Nanobody mutations against Transportin 2

The target is Transportin 2 from Percomorphaceae, possibly just one domain of it.

Target sequence: MEWQPDEQGLQQVLQLLKDSQSPNTVTQRAVQQKLEQLNQFPDFNNYLIFVLTRLKTEDEPTRSLSGLILKNNVKAHYQNFPPTVADFIKQECLNNIGDPSPLIRATIGELVFCCCSASYERSLLSN

Starting nanobody, numbered sequentially rather than by an antibody scheme: QVQLVESGGGLVQAGGSLRLSCTASGYTISRANLAWYRQAPGKERELVAAISSSGYIVYADSVKGRFTISRDNTKNTVSLQMDSLKPEDTAVYYCNAIGLGDSRYGLEDFWGQGTQVTVSS

Here is the predicted structure of the unmutated complex.
């Protein structure tokens, strides 16, 4: 079955993403530190893709930021992603490549490219 | 009060093994993401191993195949089995917990005070 977020977890991730856009430098630093910790956990990436692709009523800067963090995590950690996490990200990108927002489409496009590149590299290393 | 307490550190010869343990009090780890970090003198703190609340595991490249992270939610404990130890593994090891989906604590993170691991050649 398809992965589903815990609702409280989803709201916490949304708040974290919104706080990361705060003009307050102390808030931004604290949030950046928490993001760096969460980024080490592959299932956090399920929340990131869900925000990007499924929360259609959420503001676009927040959705795009979620996708950009996920892109960086793919670049840095893809070889550690469980197949279930990697597959969910790929499926969500493909299902939403036609998002009505130009910003969200661009973000998904960059993510797809990074996932394909990382997947190819992972295949070469496993051989 | 939330407290993470590490144990199991010490002095060991290269090639030896140690098992670190971290027990939480005042905090239930079942919904937490748990990690071991280490910091060697003059270096930045680095991730060693992580285990998510859903059981997904990540290792730093430098420890893959030698270290094993595990969690025991019934004992409220996360452990790090360290085999084939090298002098480069010498560091203070820190236990870390951060919850996602736990409304009681939000995204509050918790750290232990650390346990010294020294690997002699």
């Amino acid at each position: 079955m398809e992965w589903q977020p815990d609702e409280q977890g989803l709201q916490q991730v949304l708040q974290l993403l919104k706080d990361s856009q705060s003009p307050n430098t102390v808030t931004q630093r604290a949030v950046q530190q928490k993001l760096e910790q969460l980024n080490q956990f592959p299932d956090f990436n399920n929340y990131l893709i869900f925000v990007l692709t499924r929360l259609k009523t959420e503001d676009e800067p927040t959705r795009s930021l979620s996708g950009l963090i996920l892109k960086n995590n793919v670049k840095a950690h893809y070889q550690n992603f469980p197949p279930t996490v990697a597959d969910f990200i790929k499926q969500e990108c493909l299902n939403n490549i036609g998002d009505p927002s130009p910003l969200i489409r661009a973000t998904i496009g960059e993510l797809v490219f990074c996932c394909c590149s990382a997947s190819y590299e992972r295949s070469l290393l496993s051989n | 009060q939330v407290q993470l307490v590490e144990s199991g550190g010490g002095l060991v010869q290269a090639g030896g093994s140690l098992r670190l343990s971290c027990t939480a009090s005042g905090y239930t780890i079942s919904r937490a993401n748990l990690a071991w970090y280490r910091q060697a003198p003059g270096k930045e703190r680095e991730l060693v191993a992580a285990i998510s609340s859903s059981g997904y595991i990540v290792y730093a490249d430098s420890v893959k195949g030698r270290f094993t992270i595990s969690r025991d939610n019934t004992k409220n404990t996360v452990s790090l089995q360290m085999d084939s130890l090298k002098p480069e593994d010498t560091a203070v090891y820190y236990c870390n917990a951060i919850g996602l989906g736990d409304s009681r604590y939000g995204l509050e993170d918790f750290w232990g005070q650390g346990t010294q691991v020294t690997v002699s050649s």

All structures and outcomes here were computed rather than measured, and real binding may differ.

The first design was S103A, and the predicted verdict was a gain. Binder residue 103, in CDR3, only grazed target Q8 as either serine or alanine, so the hydroxyl seemed dispensable. Elsewhere, the binder's framework W111 began to pack against target Q37. A small adjustment of the loop may have been responsible, since the mutated residue gained nothing itself. This became the current lead.

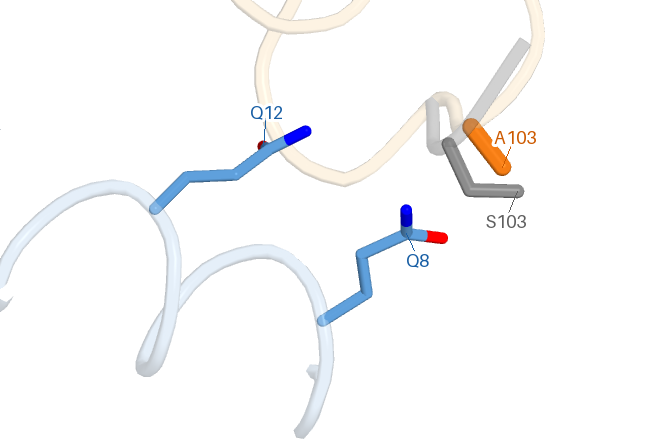
S103A near target Q8 and Q12, with the old side chain gray, the new one orange and target residues blue. These views use one predicted model apiece and draw its polar contacts as dashes; some don't hold up in repeat predictions, and the text doesn't count them.

With mutant S52V, predicted binding was greatly diminished. The binder's CDR2 serine had rested against target F41 and hydrogen-bonded to target D43, whereas the valine design could not be placed reliably. Valine has no hydroxyl to offer the aspartate, and its branched shape may have crowded the spot.

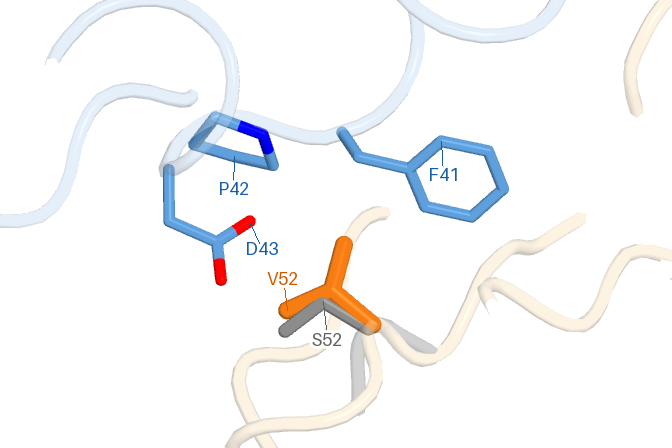
S52V overlaid on the earlier pose, beside target F41, P42 and D43.

For the L34Y/I98K variant, the interface was predicted to bind far worse. Binder L34 in CDR1 had only brushed target F41, while I98 in CDR3 had packed against target Q37 and L38. No convincing complex emerged. Burying a lysine near the target's own K34 could be costly, but so could fitting a tyrosine into a position that usually faces the nanobody core, and the pair could not be separated.

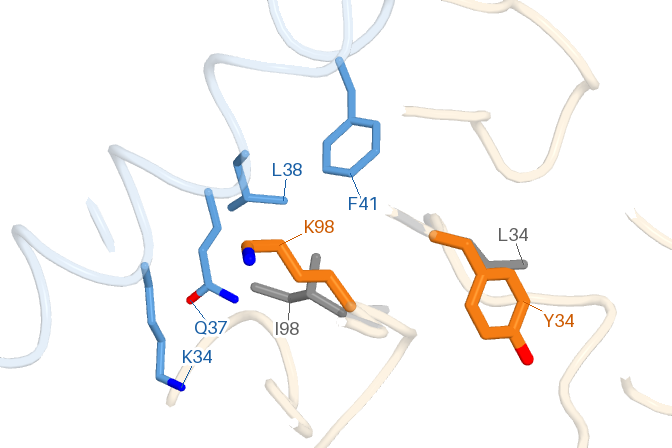
L34Y/I98K overlaid on the earlier pose, with target K34, Q37, L38 and F41.

Adopting S52G/L100I was expected to hold the target more tightly. Glycine at binder position 52 gave up the hydrogen bond to target D43 and kept only a faint touch on F41. In CDR3, isoleucine at 100 retained leucine's packing on target G9 and Y47 but traded V13 for L38. Either the extra room in CDR2 or the reshaped hydrophobic contact could have helped. Since the serine's hydrogen bond proved expendable here, bulk looked the likelier problem with valine. Both mutations joined S103A in the current lead.

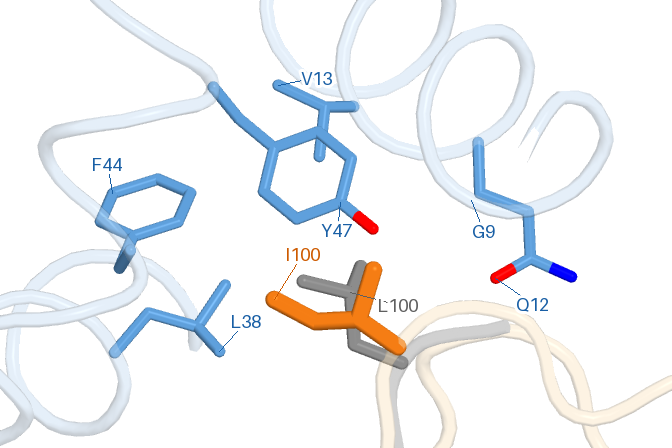
L100I among target G9, Q12, V13, L38, F44 and Y47.

Carrying R104Y, the nanobody was predicted to be a much weaker binder than the current lead. Neither arginine nor tyrosine at this CDR3 position made a lasting contact with the target. Yet the pose shifted, binder V58 lost its packing on target P42 and N80, and binder N96 lost a hydrogen bond to target Q37. The contacts did not reveal why, though arginine may have supported the loop's shape.

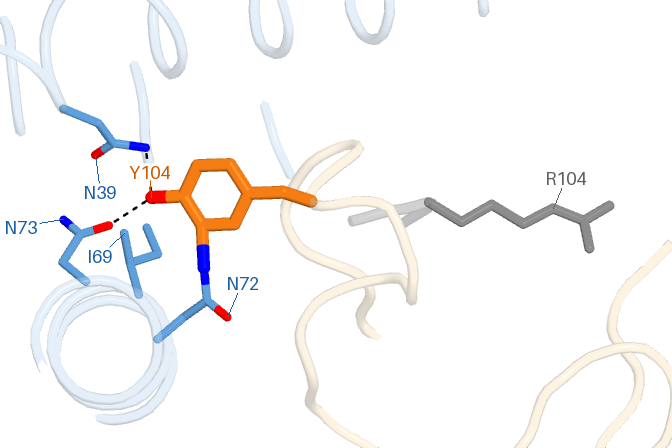
R104Y with the old binder overlaid on the new pose, showing target N39, I69, N72 and N73.

Next came A103H/L107W, and the modelled verdict was a large loss. Both CDR3 residues made more contact than before. Histidine packed against target Q8 and hydrogen-bonded to it. Tryptophan kept leucine's contact with target Q12, left L16, reached V13, L38 and F44, and made a backbone hydrogen bond to K34. However, binder I100 came off target L38, binder V58 came off N80, and the binder's G101 backbone lost its hydrogen bond to Q12. The larger side chains apparently won their contacts by displacing neighbors.

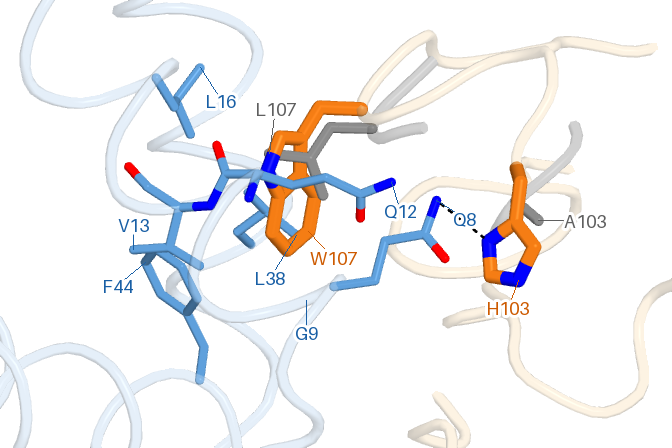
A103H/L107W with target Q8, G9, Q12, V13, L16, L38 and F44.

Mutant I98M showed sharply diminished binding in the prediction. In the current lead, binder I98 lay against K34, Q37 and L38 of a target helix, and with methionine there was no dependable pose. Methionine is also hydrophobic, but longer and more flexible, which suggested that this site depended on isoleucine's compact shape.

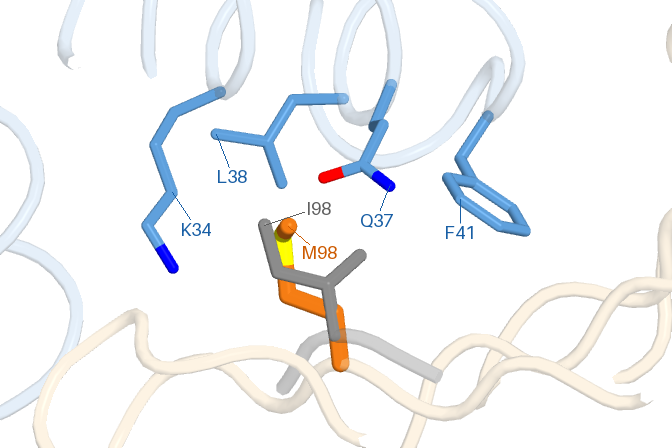
I98M beside target K34, Q37, L38 and F41.

For the G106T variant, the computed interface was far worse. This binder glycine in CDR3 had hardly met target Q12, yet replacing it left the binding mode uncertain. Glycine allows backbone angles that threonine strongly disfavors, so the loop may have needed it to turn.

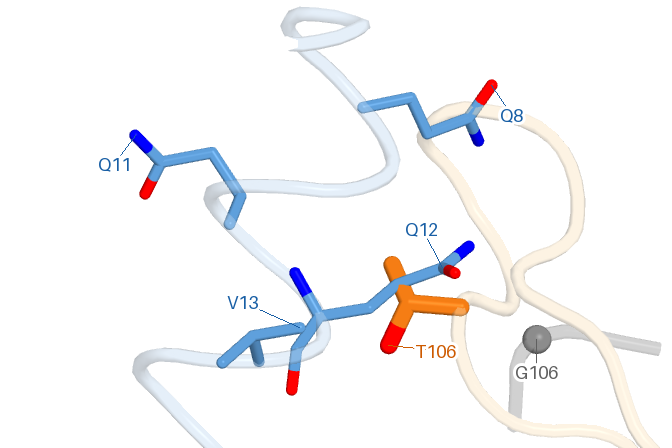
G106T overlaid on the earlier pose, near target Q8, Q11, Q12 and V13.

Adopting A103T was expected to hold the target much more weakly. The binder's alanine had only skimmed target Q8, and the threonine design found no reliable placement. Serine had been tolerated, so the hydroxyl was an unlikely culprit. Threonine's branch next to the backbone may have strained the loop.

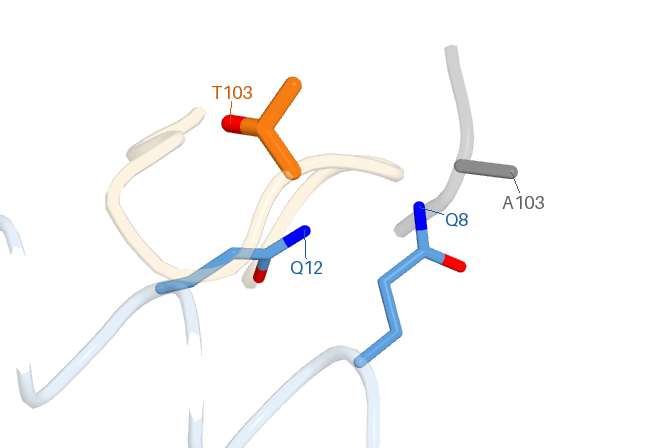
A103T overlaid on the earlier pose, near target Q8 and Q12.

Carrying G52E/G101D, the design was predicted to bind far more weakly than the current lead. Binder E52 packed against target D43 and hydrogen-bonded to its backbone, while binder D101 exchanged glycine's backbone bond to target Q12 for a hydrogen bond to Y47. Both new carboxylates, though, sat close to the negatively charged D43. The binder gained contacts from N33 to target D43, Y56 to N80 and I98 to F41. It lost those from S54 to target D43, I100 to G9 and the D102 backbone to Q12. Charge repulsion plausibly outweighed the gains, although neither mutation was tested alone.

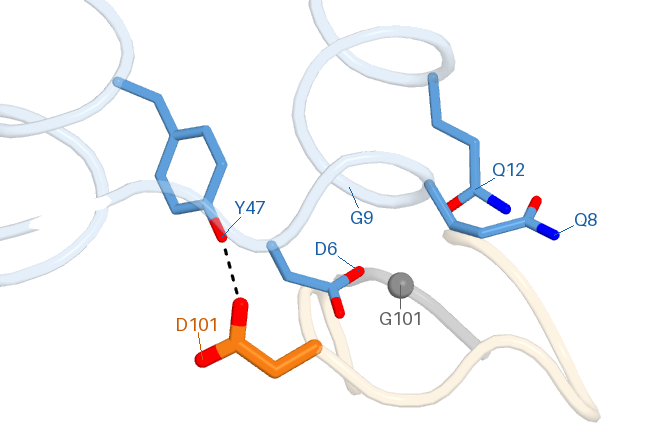
G101D with target D6, Q8, G9, Q12 and Y47.

Y56L was modelled next, and the verdict was a large predicted loss. The binder's CDR2 tyrosine had packed against target P42 and P82, and leucine yielded no trustworthy complex. Aromatic rings stack well against prolines, and the shorter leucine probably could not cover both.

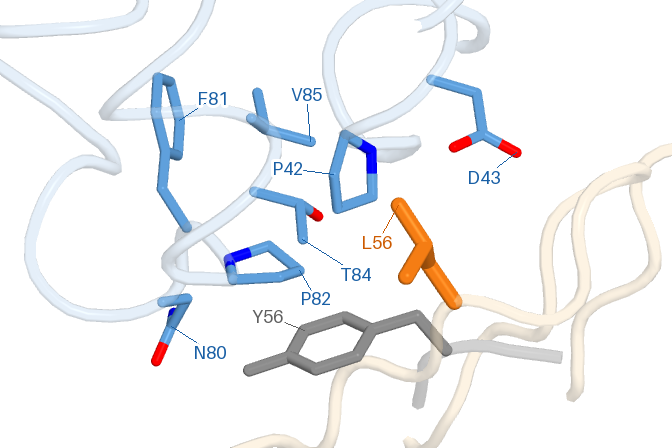
Y56L with target P42, D43, N80, F81, P82, T84 and V85.

With mutant I100T/D109A, computed binding was greatly diminished. Binder I100 had packed on target G9, L38 and Y47. Binder D109, also in CDR3, had formed a salt bridge with target K34 and both packed against and hydrogen-bonded to Q37. The pose became uncertain. Threonine made a hydrophobic contact smaller and more polar while alanine removed a charge pair, so either could have done the damage.

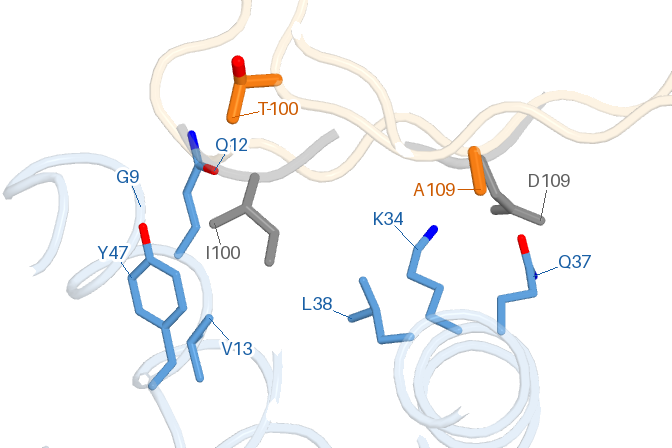
I100T/D109A overlaid on the earlier pose, with target G9, Q12, V13, K34, Q37, L38 and Y47.

For the G52I variant, the interface was predicted to bind far worse. The binder's glycine had just grazed target F41, and isoleucine, like valine earlier, gave no credible pose. Both branch close to the backbone, where room seemed scarce. Glutamate, which branches farther out, had at least found a pose in its unfavorable double mutant.

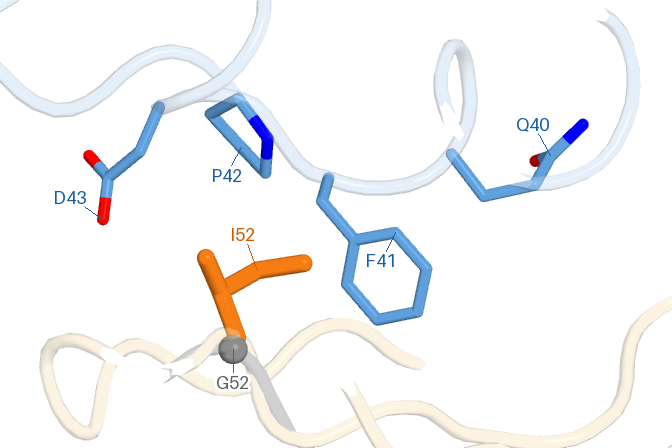
G52I overlaid on the earlier pose, beside target Q40, F41, P42 and D43.

Adopting L34F/G106N was expected to weaken the hold on the target greatly. Binder L34 and G106 had made only glancing contact with target F41 and Q12, respectively, and the double mutant could not be placed with confidence. An aromatic ring may have disturbed the nanobody core, or losing glycine may have altered CDR3. Only position 106 had also been changed on its own.

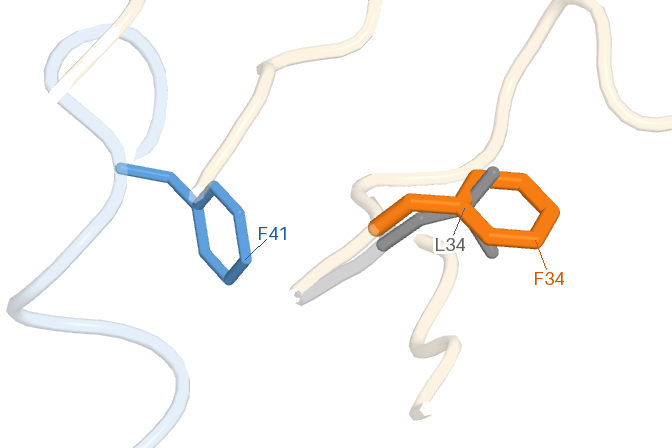
L34F beside target F41.

Carrying L107A, the nanobody was predicted to be a weaker binder than the current lead. Leucine had packed against target Q12 and L16, whereas alanine kept only L16. Binder I100 picked up target V13, but binder D109 lost its salt bridge with target K34. The leucine therefore seemed both to cover hydrophobic surface and to help position the nearby loop.

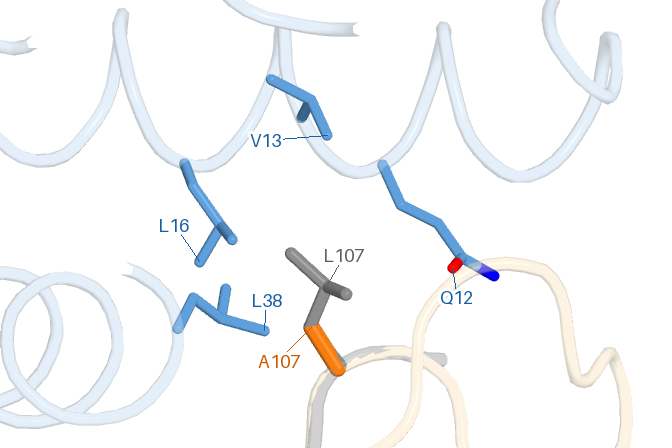
L107A with target Q12, V13, L16 and L38.

The best design overall was S52G/L100I/S103A, predicted to bind far better than the starting nanobody, with a confidently modelled interface.

Final sequence: QVQLVESGGGLVQAGGSLRLSCTASGYTISRANLAWYRQAPGKERELVAAIGSSGYIVYADSVKGRFTISRDNTKNTVSLQMDSLKPEDTAVYYCNAIGIGDARYGLEDFWGQGTQVTVSS

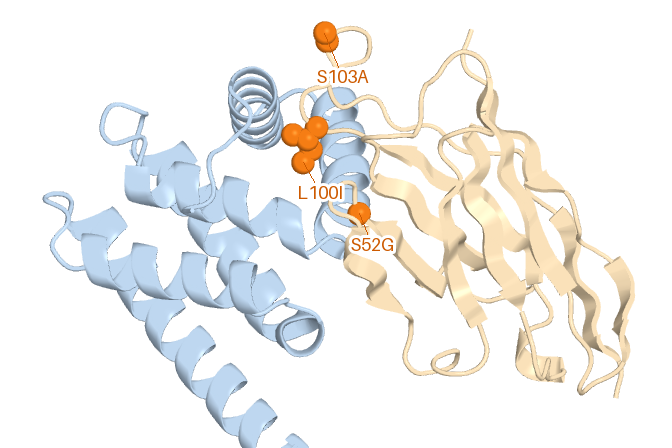
The final complex, with the target pale blue, the binder pale orange and the side chains that differ from the start as orange spheres.

For this target, the predictions favor medium-sized aliphatic side chains in CDR3 against the helices: binder I98 on target K34, Q37 and L38, I100 on G9, L38 and Y47, and L107 on Q12 and L16. Polar contacts surround them. Binder D109 pairs with target K34, binder N96, D109 and W111 meet Q37, and the backbone of binder residues 101 and 102 hydrogen-bonds to Q12.

On the other side of the interface, the predictions favor an aromatic at binder position 56 across target P42 and P82. The untested supporting contacts are binder V58 on target P42 and N80, N33, A35 and A50 on F41, L47 on Q40, and S54 hydrogen-bonded to D43.

They also favor keeping the binder small at 52 and 103 and retaining G106 and R104, although these touch the target little or not at all. The things to avoid are branching near the backbone at 52, 103 and 106, and methionine at 98 or alanine at 107. Less certainly, since the evidence came from paired mutations, the predictions argue against acidic residues near target D43, aromatics at binder position 34, and bulky CDR3 residues that displace existing contacts.